User: The target is phage tail assembly chaperone protein E (or 41 or 14) from Desulfovibrio.

Target sequence: MPITVDGKFMFGLERDGVFHKDFTLRVPTLEEMENALEEAGPDASLARIARYKWAQCMTRLGSIPAEKINADLLADLPAYDYGALESAEADLLKKLASASAAPSTPSA

Starting minibinder: SRERVAELREQLRMAREYRARAREIIEALREALAAVRRMPSGPIVRRVRHQLEKALEFKEEGLEQLNALVVVLKQRLREAEEEAAQ

Structure prediction before any mutation:
């Protein structure tokens, strides 16, 4: 699924003195939501579940290698930046809804 | 330098944006919680109510933190602008 959004953290995730602020999210799959629920646990907060979901569908975070983007990494994000992920997800859903509702090219 | 001023301005813009969205989400959570509180009590309703209350507490705490951050960023920006003007 090529639908993605770019977002930017206010402070970003720090690694070795570098703050990684730019990220990209794609639409999570049903299986990724299931994985997030299982990994977060049966009594997990919505915020914890969301972190596990976002970790699976974040395709870029600054220059961090994509294979190192996981829920433990995102746990180190400054709390102030949680809103950036929420905003990006809202934009992603708007893109998905528009793409899904787009009219077909008319036939002559 | 000018780069510090520009960075603080961008941080302040984003903090205000996230604050505005947090207020929208809090309003929606309060409406949902009010609706759930009018439902007959039962184990499913109590669990939904509990989760909504936890989500609201998290968002309200986050909003309080963003409000405080905006105050700090405004002060830092004023100081940086004064230094750059000298």
């Amino acid at each position: 699924m090529p639908i993605t959004v770019d977002g930017k953290f206010m402070f970003g995730l720090e690694r070795d003195g570098v703050f990684h602020k730019d990220f990209t999210l794609r639409v999570p799959t049903l299986e990724e939501m299931e994985n997030a629920l299982e990994e977060a646990g049966p009594d997990a907060s919505l915020a914890r579940i969301a972190r596990y979901k976002w970790a699976q569908c974040m395709t870029r975070l600054g220059s961090i290698p994509a294979e190192k983007i996981n829920a433990d990494l995102l746990a180190d994000l400054p709390a102030y930046d949680y809103g950036a992920l929420e905003s990006a997800e809202a934009d992603l859903l708007k893109k998905l809804a528009s793409a899904s509702a787009a009219p077909s090219t008319p036939s002559a | 330098s000018r780069e510090r001023v520009a960075e603080l301005r961008e941080q302040l813009r984003m903090a205000r944006e996230y604050r505005a969205r947090a207020r929208e989400i809090i309003e929606a959570l309060r409406e949902a919680l009010a609706a759930v509180r009018r439902m007959p009590s039962g184990p499913i309703v109590r669990r939904v109510r509990h989760q909504l209350e936890k989500a609201l507490e998290f968002k309200e705490e986050g909003l309080e933190q963003l409000n405080a951050l905006v105050v700090v960023l405004k002060q830092r920006l004023r100081e940086a602008e004064e230094e750059a003007a000298q």

Model: All structures and binding effects here are computed, not measured.

User: What does the binder mutation L66Y do?

Model: L66, on helix 2, has no steady target contact. Predicted binding is improved, and this design becomes the template. Y66 lies against target Y80 and hydrogen-bonds to the backbone of target Y80 and G83, so its longer reach and hydroxyl probably add an anchor.

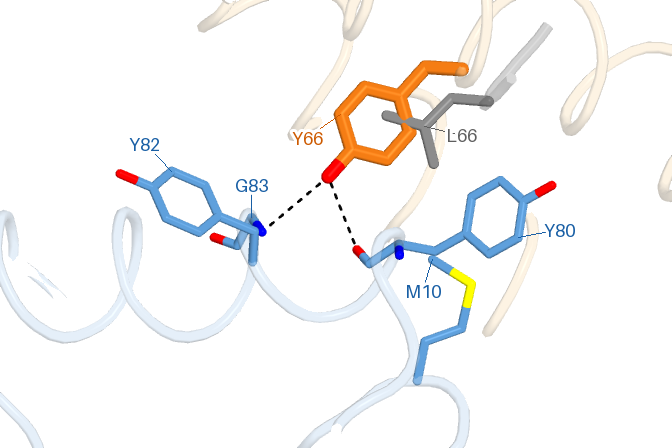
L66Y near target M10, Y80, Y82 and G83, with the old side chain gray, the new orange and the target blue. Dashes in these pictures mark polar contacts in a single prediction; some don't hold up in repeat predictions, and the text doesn't count them.

User: What about Y18V, on helix 1?

Model: Y18 rests on target M10, G83 and A84. Predicted affinity decreases. Valine reaches only G83, and is probably too short to cover the patch.

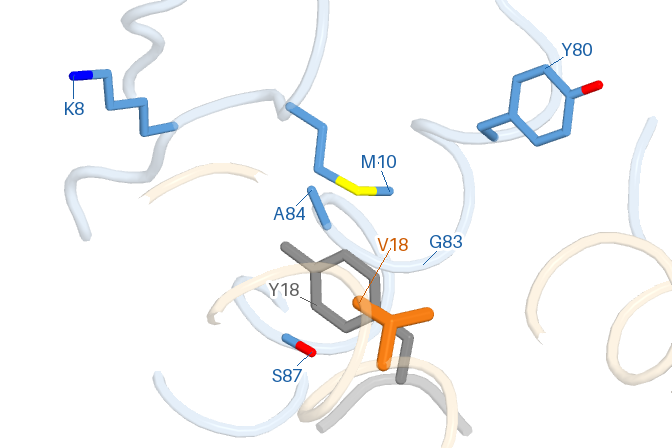
Y18V near target M10, G83 and A84.

User: And K59H with Q75E?

Model: On helix 2, K59 forms a salt bridge with target E86, while Q75 has no steady partner. The pair ranks higher and becomes the template. H59 only grazes E86 and E75 gains no contact, so the contacts don't explain the improvement.

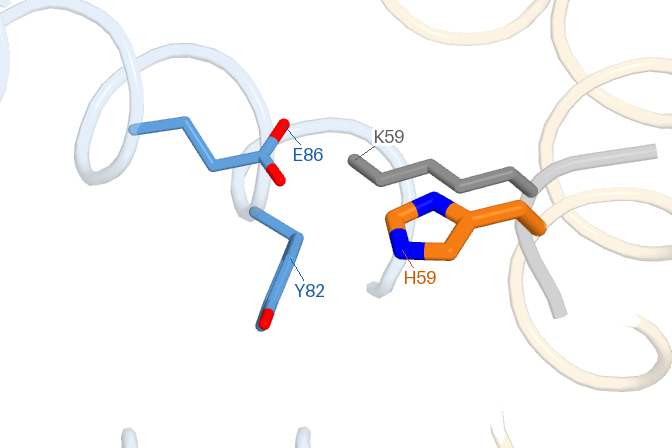
K59H beside target Y82 and E86.

User: How do E7D, M14F and Y66E fare?

Model: E7 pairs with target K21, M14 touches target M10, and Y66 holds target Y80 and G83. The modelled interaction gets far weaker. No reliable binding arrangement emerges; losing the tyrosine anchor may contribute, but no mutation is isolated.

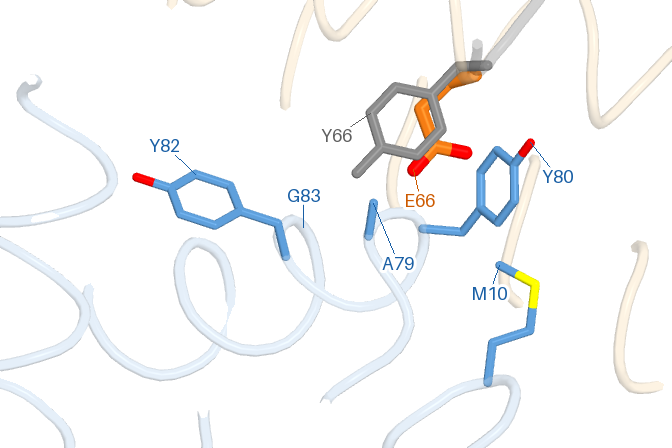
Y66E near target Y80 and G83.

User: What follows from E17T, Y18L and R21L?

Model: Y18 covers its patch, and E17 and R21 hydrogen-bond to target S87. R21 also bonds to the target's G83 backbone and forms a salt bridge with its E86. This step ranks far lower. T17 loses contact, L18 leaves target M10, and L21 merely rests against S87, suggesting that both packing and polar bonding suffer.

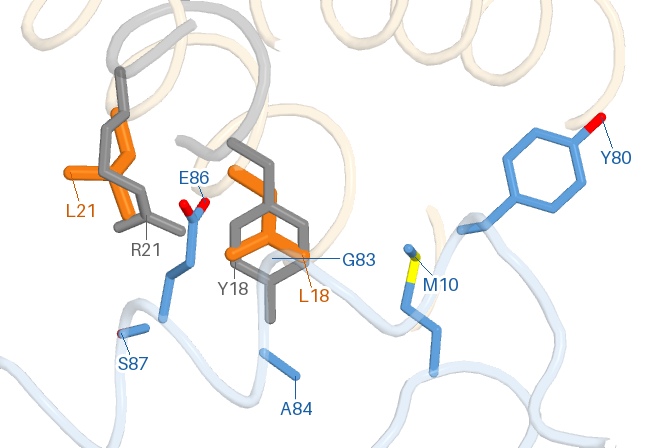
Y18L and R21L near target M10, G83, E86 and S87.

User: And R21Q, I26V and Q65L?

Model: R21 engages target G83, E86 and S87, I26 has no steady contact, and Q65 leans on target Y80. Predicted binding is sharply reduced. L65 still meets Y80 and V26 stays uninvolved, but Q21 hardly reaches its partners, so arginine's length and charge are plausibly missed.

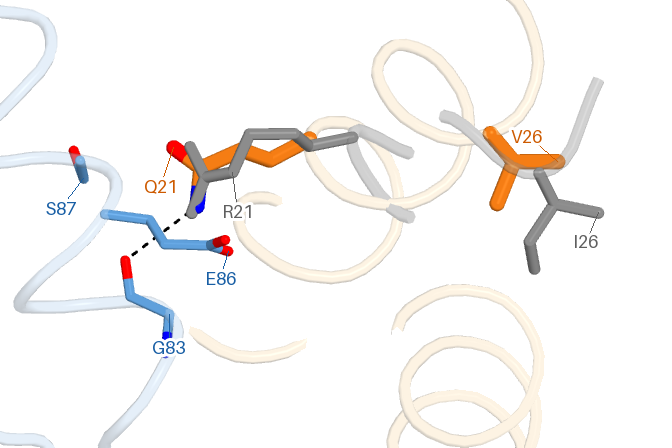
R21Q and I26V, with target G83, E86 and S87.

User: What if two rings change, with Y18H and Y66W?

Model: Between them, the tyrosines contact target M10, Y80, G83 and A84. The swap is predicted to be very damaging. The binder cannot be placed confidently, so the cause is unclear, though rings alone seem insufficient.

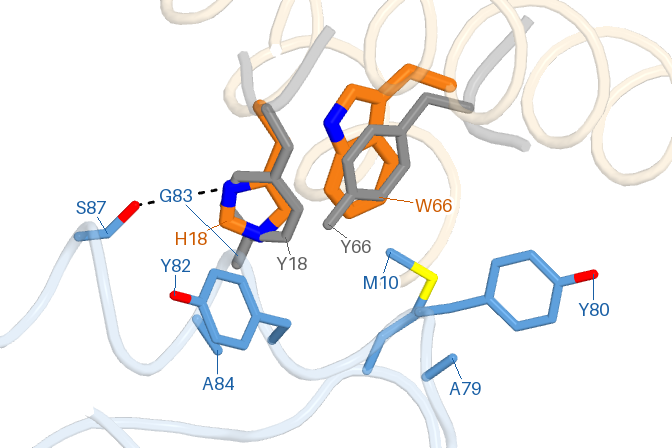
Y18H and Y66W near target M10, Y80, G83 and A84.

User: How about Y18N, Q65E and R76M?

Model: Y18 spans target M10, G83 and A84, Q65 meets target Y80, and R76 lacks a steady partner. Predicted affinity decreases greatly. N18 retains only G83, E65 scarcely meets Y80, and binder R21 loses its salt bridge. Thinner packing is a likely contributor.

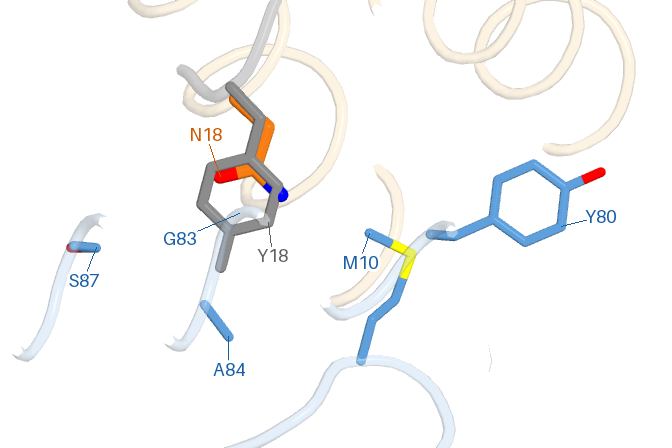
Y18N near target M10, G83 and A84.

User: What do E17D, Y18F and R21P do?

Model: E17 bonds to target S87, Y18 covers its patch, and R21 holds target G83, E86 and S87. The design ranks much lower. F18 preserves tyrosine's packing, whereas D17 and P21 lose their contacts. Those losses, and proline's tendency to disrupt helices, are the likelier causes.

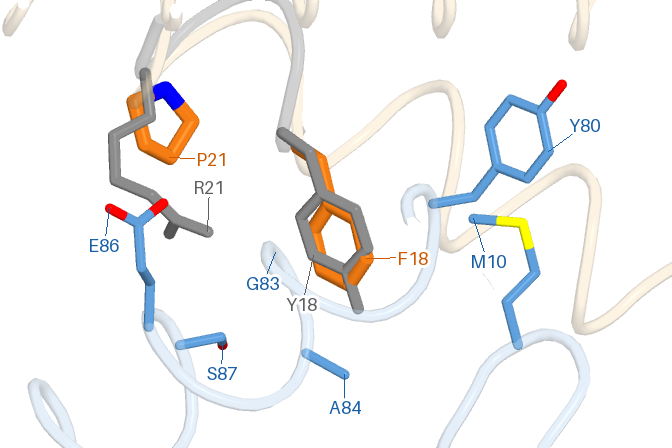
Y18F and R21P near target M10, G83, E86 and S87.

User: And R21L with L69D?

Model: R21 makes those same polar bonds, and L69, on helix 2, nestles against target M10, F11 and Y80. Predicted binding is greatly reduced. There is no dependable model of the complex, but placing a charge against hydrophobic residues while removing arginine's bonds is probably costly.

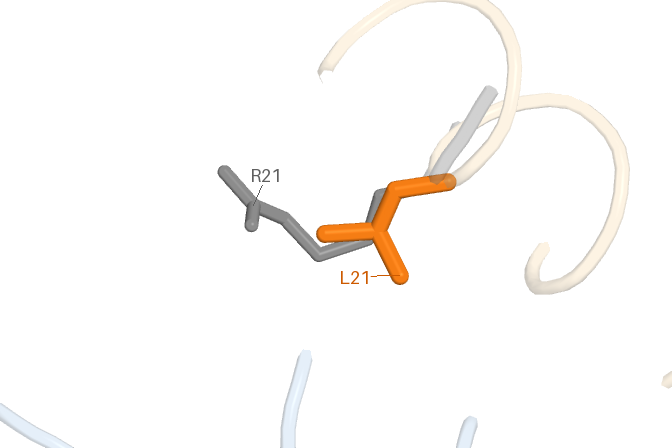
R21L, with the old binder overlaid on the new pose.

User: What happens with Y18L and K54T?

Model: Y18 touches target M10, G83 and A84; K54, on helix 2, holds target D43 through a salt bridge and a backbone hydrogen bond. The modelled interaction gets much weaker. L18 keeps only G83 and T54 has no steady contact, so two separate anchors appear to loosen.

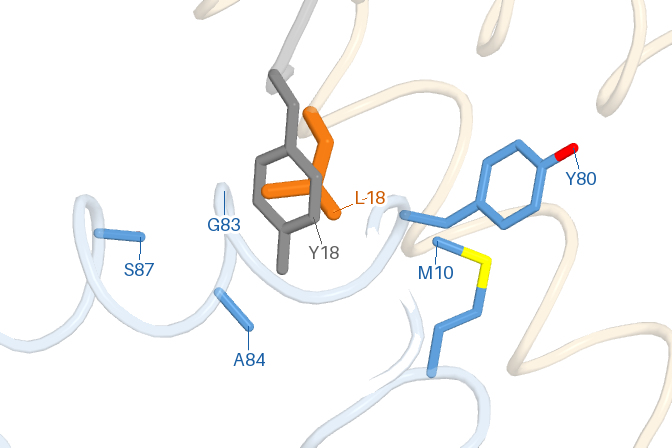
Y18L near target M10, G83 and A84.

User: And K54Y with Q65I?

Model: K54 pairs with target D43, and Q65 lies against target Y80. This step is predicted to be severely damaging. The binder's placement becomes uncertain. Tyrosine cannot supply lysine's charge, though either mutation could be responsible.

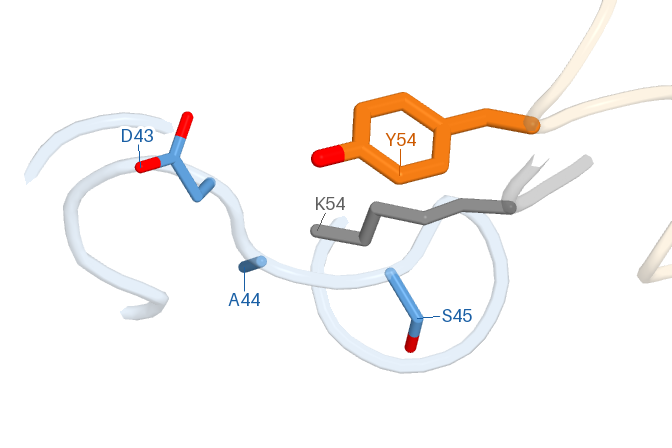
K54Y beside target D43, A44 and S45.

User: What does Y18Q do alone?

Model: Y18 sits over target M10, G83 and A84. The mutant ranks lower. Q18 keeps G83 and hydrogen-bonds to target S87, while binder E17, R21 and K54 each lose a hydrogen bond. As with valine, small packing gains elsewhere apparently cannot replace the ring.

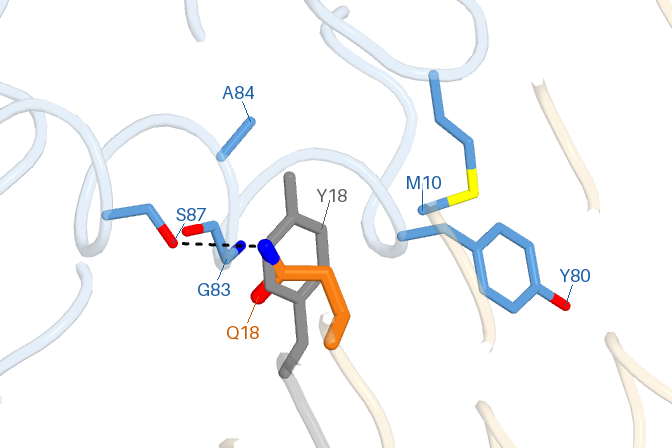
Y18Q near target M10, G83, A84 and S87.

User: How about Y18N with H59F?

Model: Y18 covers that same patch, and H59 brushes target E86. Predicted affinity decreases steeply. F59 is similarly peripheral, while N18 touches only target G83, again suggesting a cost to losing the large ring.

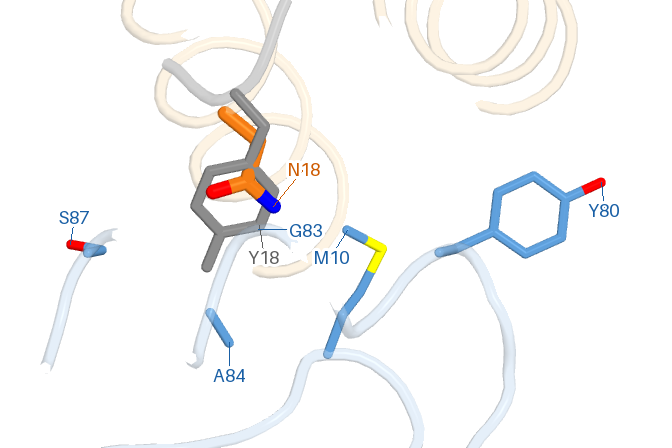
Y18N beside target M10, G83 and A84.

User: What about Y18W, I25K and G62L?

Model: Y18 contacts target M10, G83 and A84, I25 on helix 1 grazes target E86, and G62 on helix 2 has no steady contact. The combination is predicted to be advantageous and becomes the template. W18 keeps tyrosine's partners and adds target Y80, K25 forms a salt bridge with E86, and L62 skims target A79 and Y82. Binder K54 and L73 gain packing, while binder E7, Q11 and E17 lose polar bonds. A broader ring and a complementary charge may both help, but neither is tested alone.

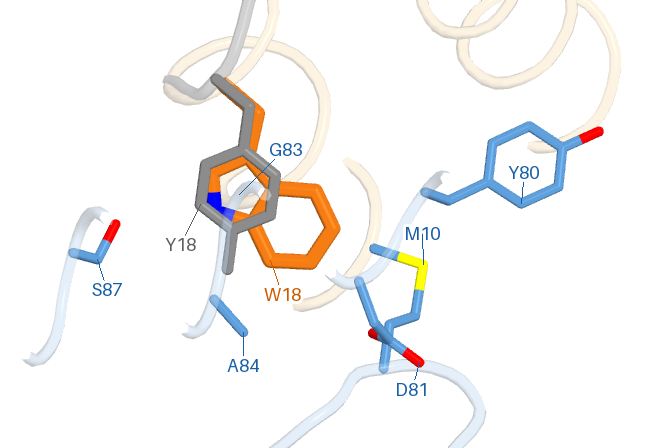
Y18W near target M10, Y80, G83 and A84.

User: And W18H with L69I?

Model: W18 and L69 share target M10 and Y80; W18 also covers target G83 and A84, and L69 target F11. The modelled interaction gets far weaker. Both replacements let go of M10 and Y80, and binder R21 and K25 lose their salt bridges. The smaller ring and altered branching probably fit this surface poorly.

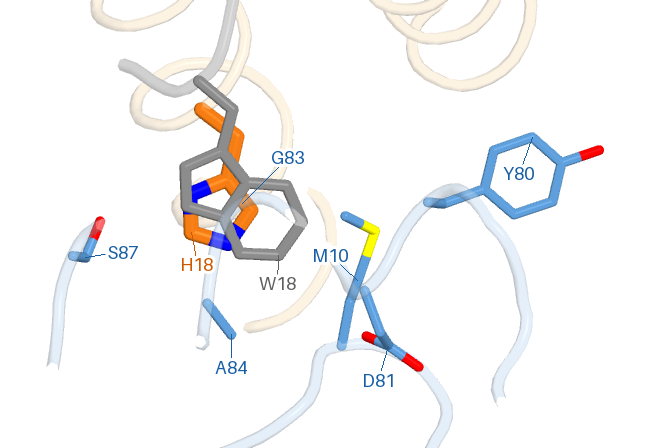
W18H near target M10, Y80, G83 and A84.

User: What do R76A and E82R change?

Model: Neither of these helix 2 residues steadily contacts the target. Predicted binding is essentially unchanged, and the template stays. A76 and R82 also remain off the interface, which probably explains the tolerance.

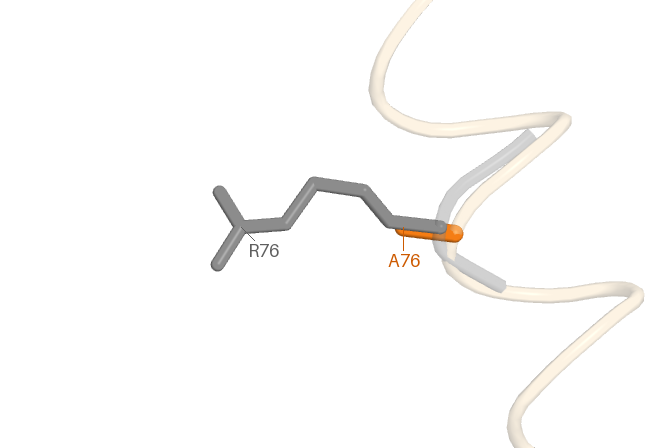
R76A on the binder.

User: Which design is best overall, and what does this target want?

Model: The best carries Y18W, I25K, K59H, G62L, L66Y and Q75E. It ranks far higher than the start, with a confidently predicted interface.

Final sequence: SRERVAELREQLRMAREWRARAREKIEALREALAAVRRMPSGPIVRRVRHQLEKALEFHEELLEQYNALVVVLKERLREAEEEAAQ

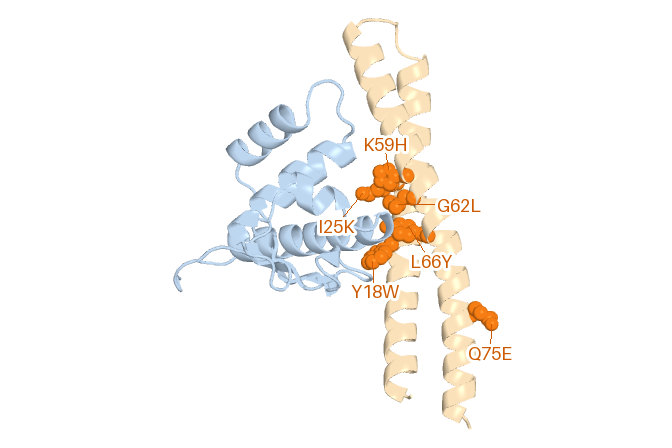
The final complex, with the target pale blue, the binder pale orange and side chains that differ from the start as orange spheres.

The predictions favor broad packing over target M10, F11, Y80, G83 and A84. On the binder, that means a large aromatic at 18 (tryptophan in the best design), leucine at 69, and a tyrosine at 66 that bonds to the target's backbone. Binder Q11, M14, Q65 and L73 surround this core, and binder F58, never varied, rests on target A47 and Y82.

They also favor long, positive side chains facing the target's acids: binder R21 and K25 at target E86, and binder K54, supported by H50, at target D43.

They disfavor smaller residues at binder position 18, even one that adds a hydrogen bond. Replacing binder R21, K54, Q65, Y66 or L69 also looks risky, although that evidence comes only from combined mutations.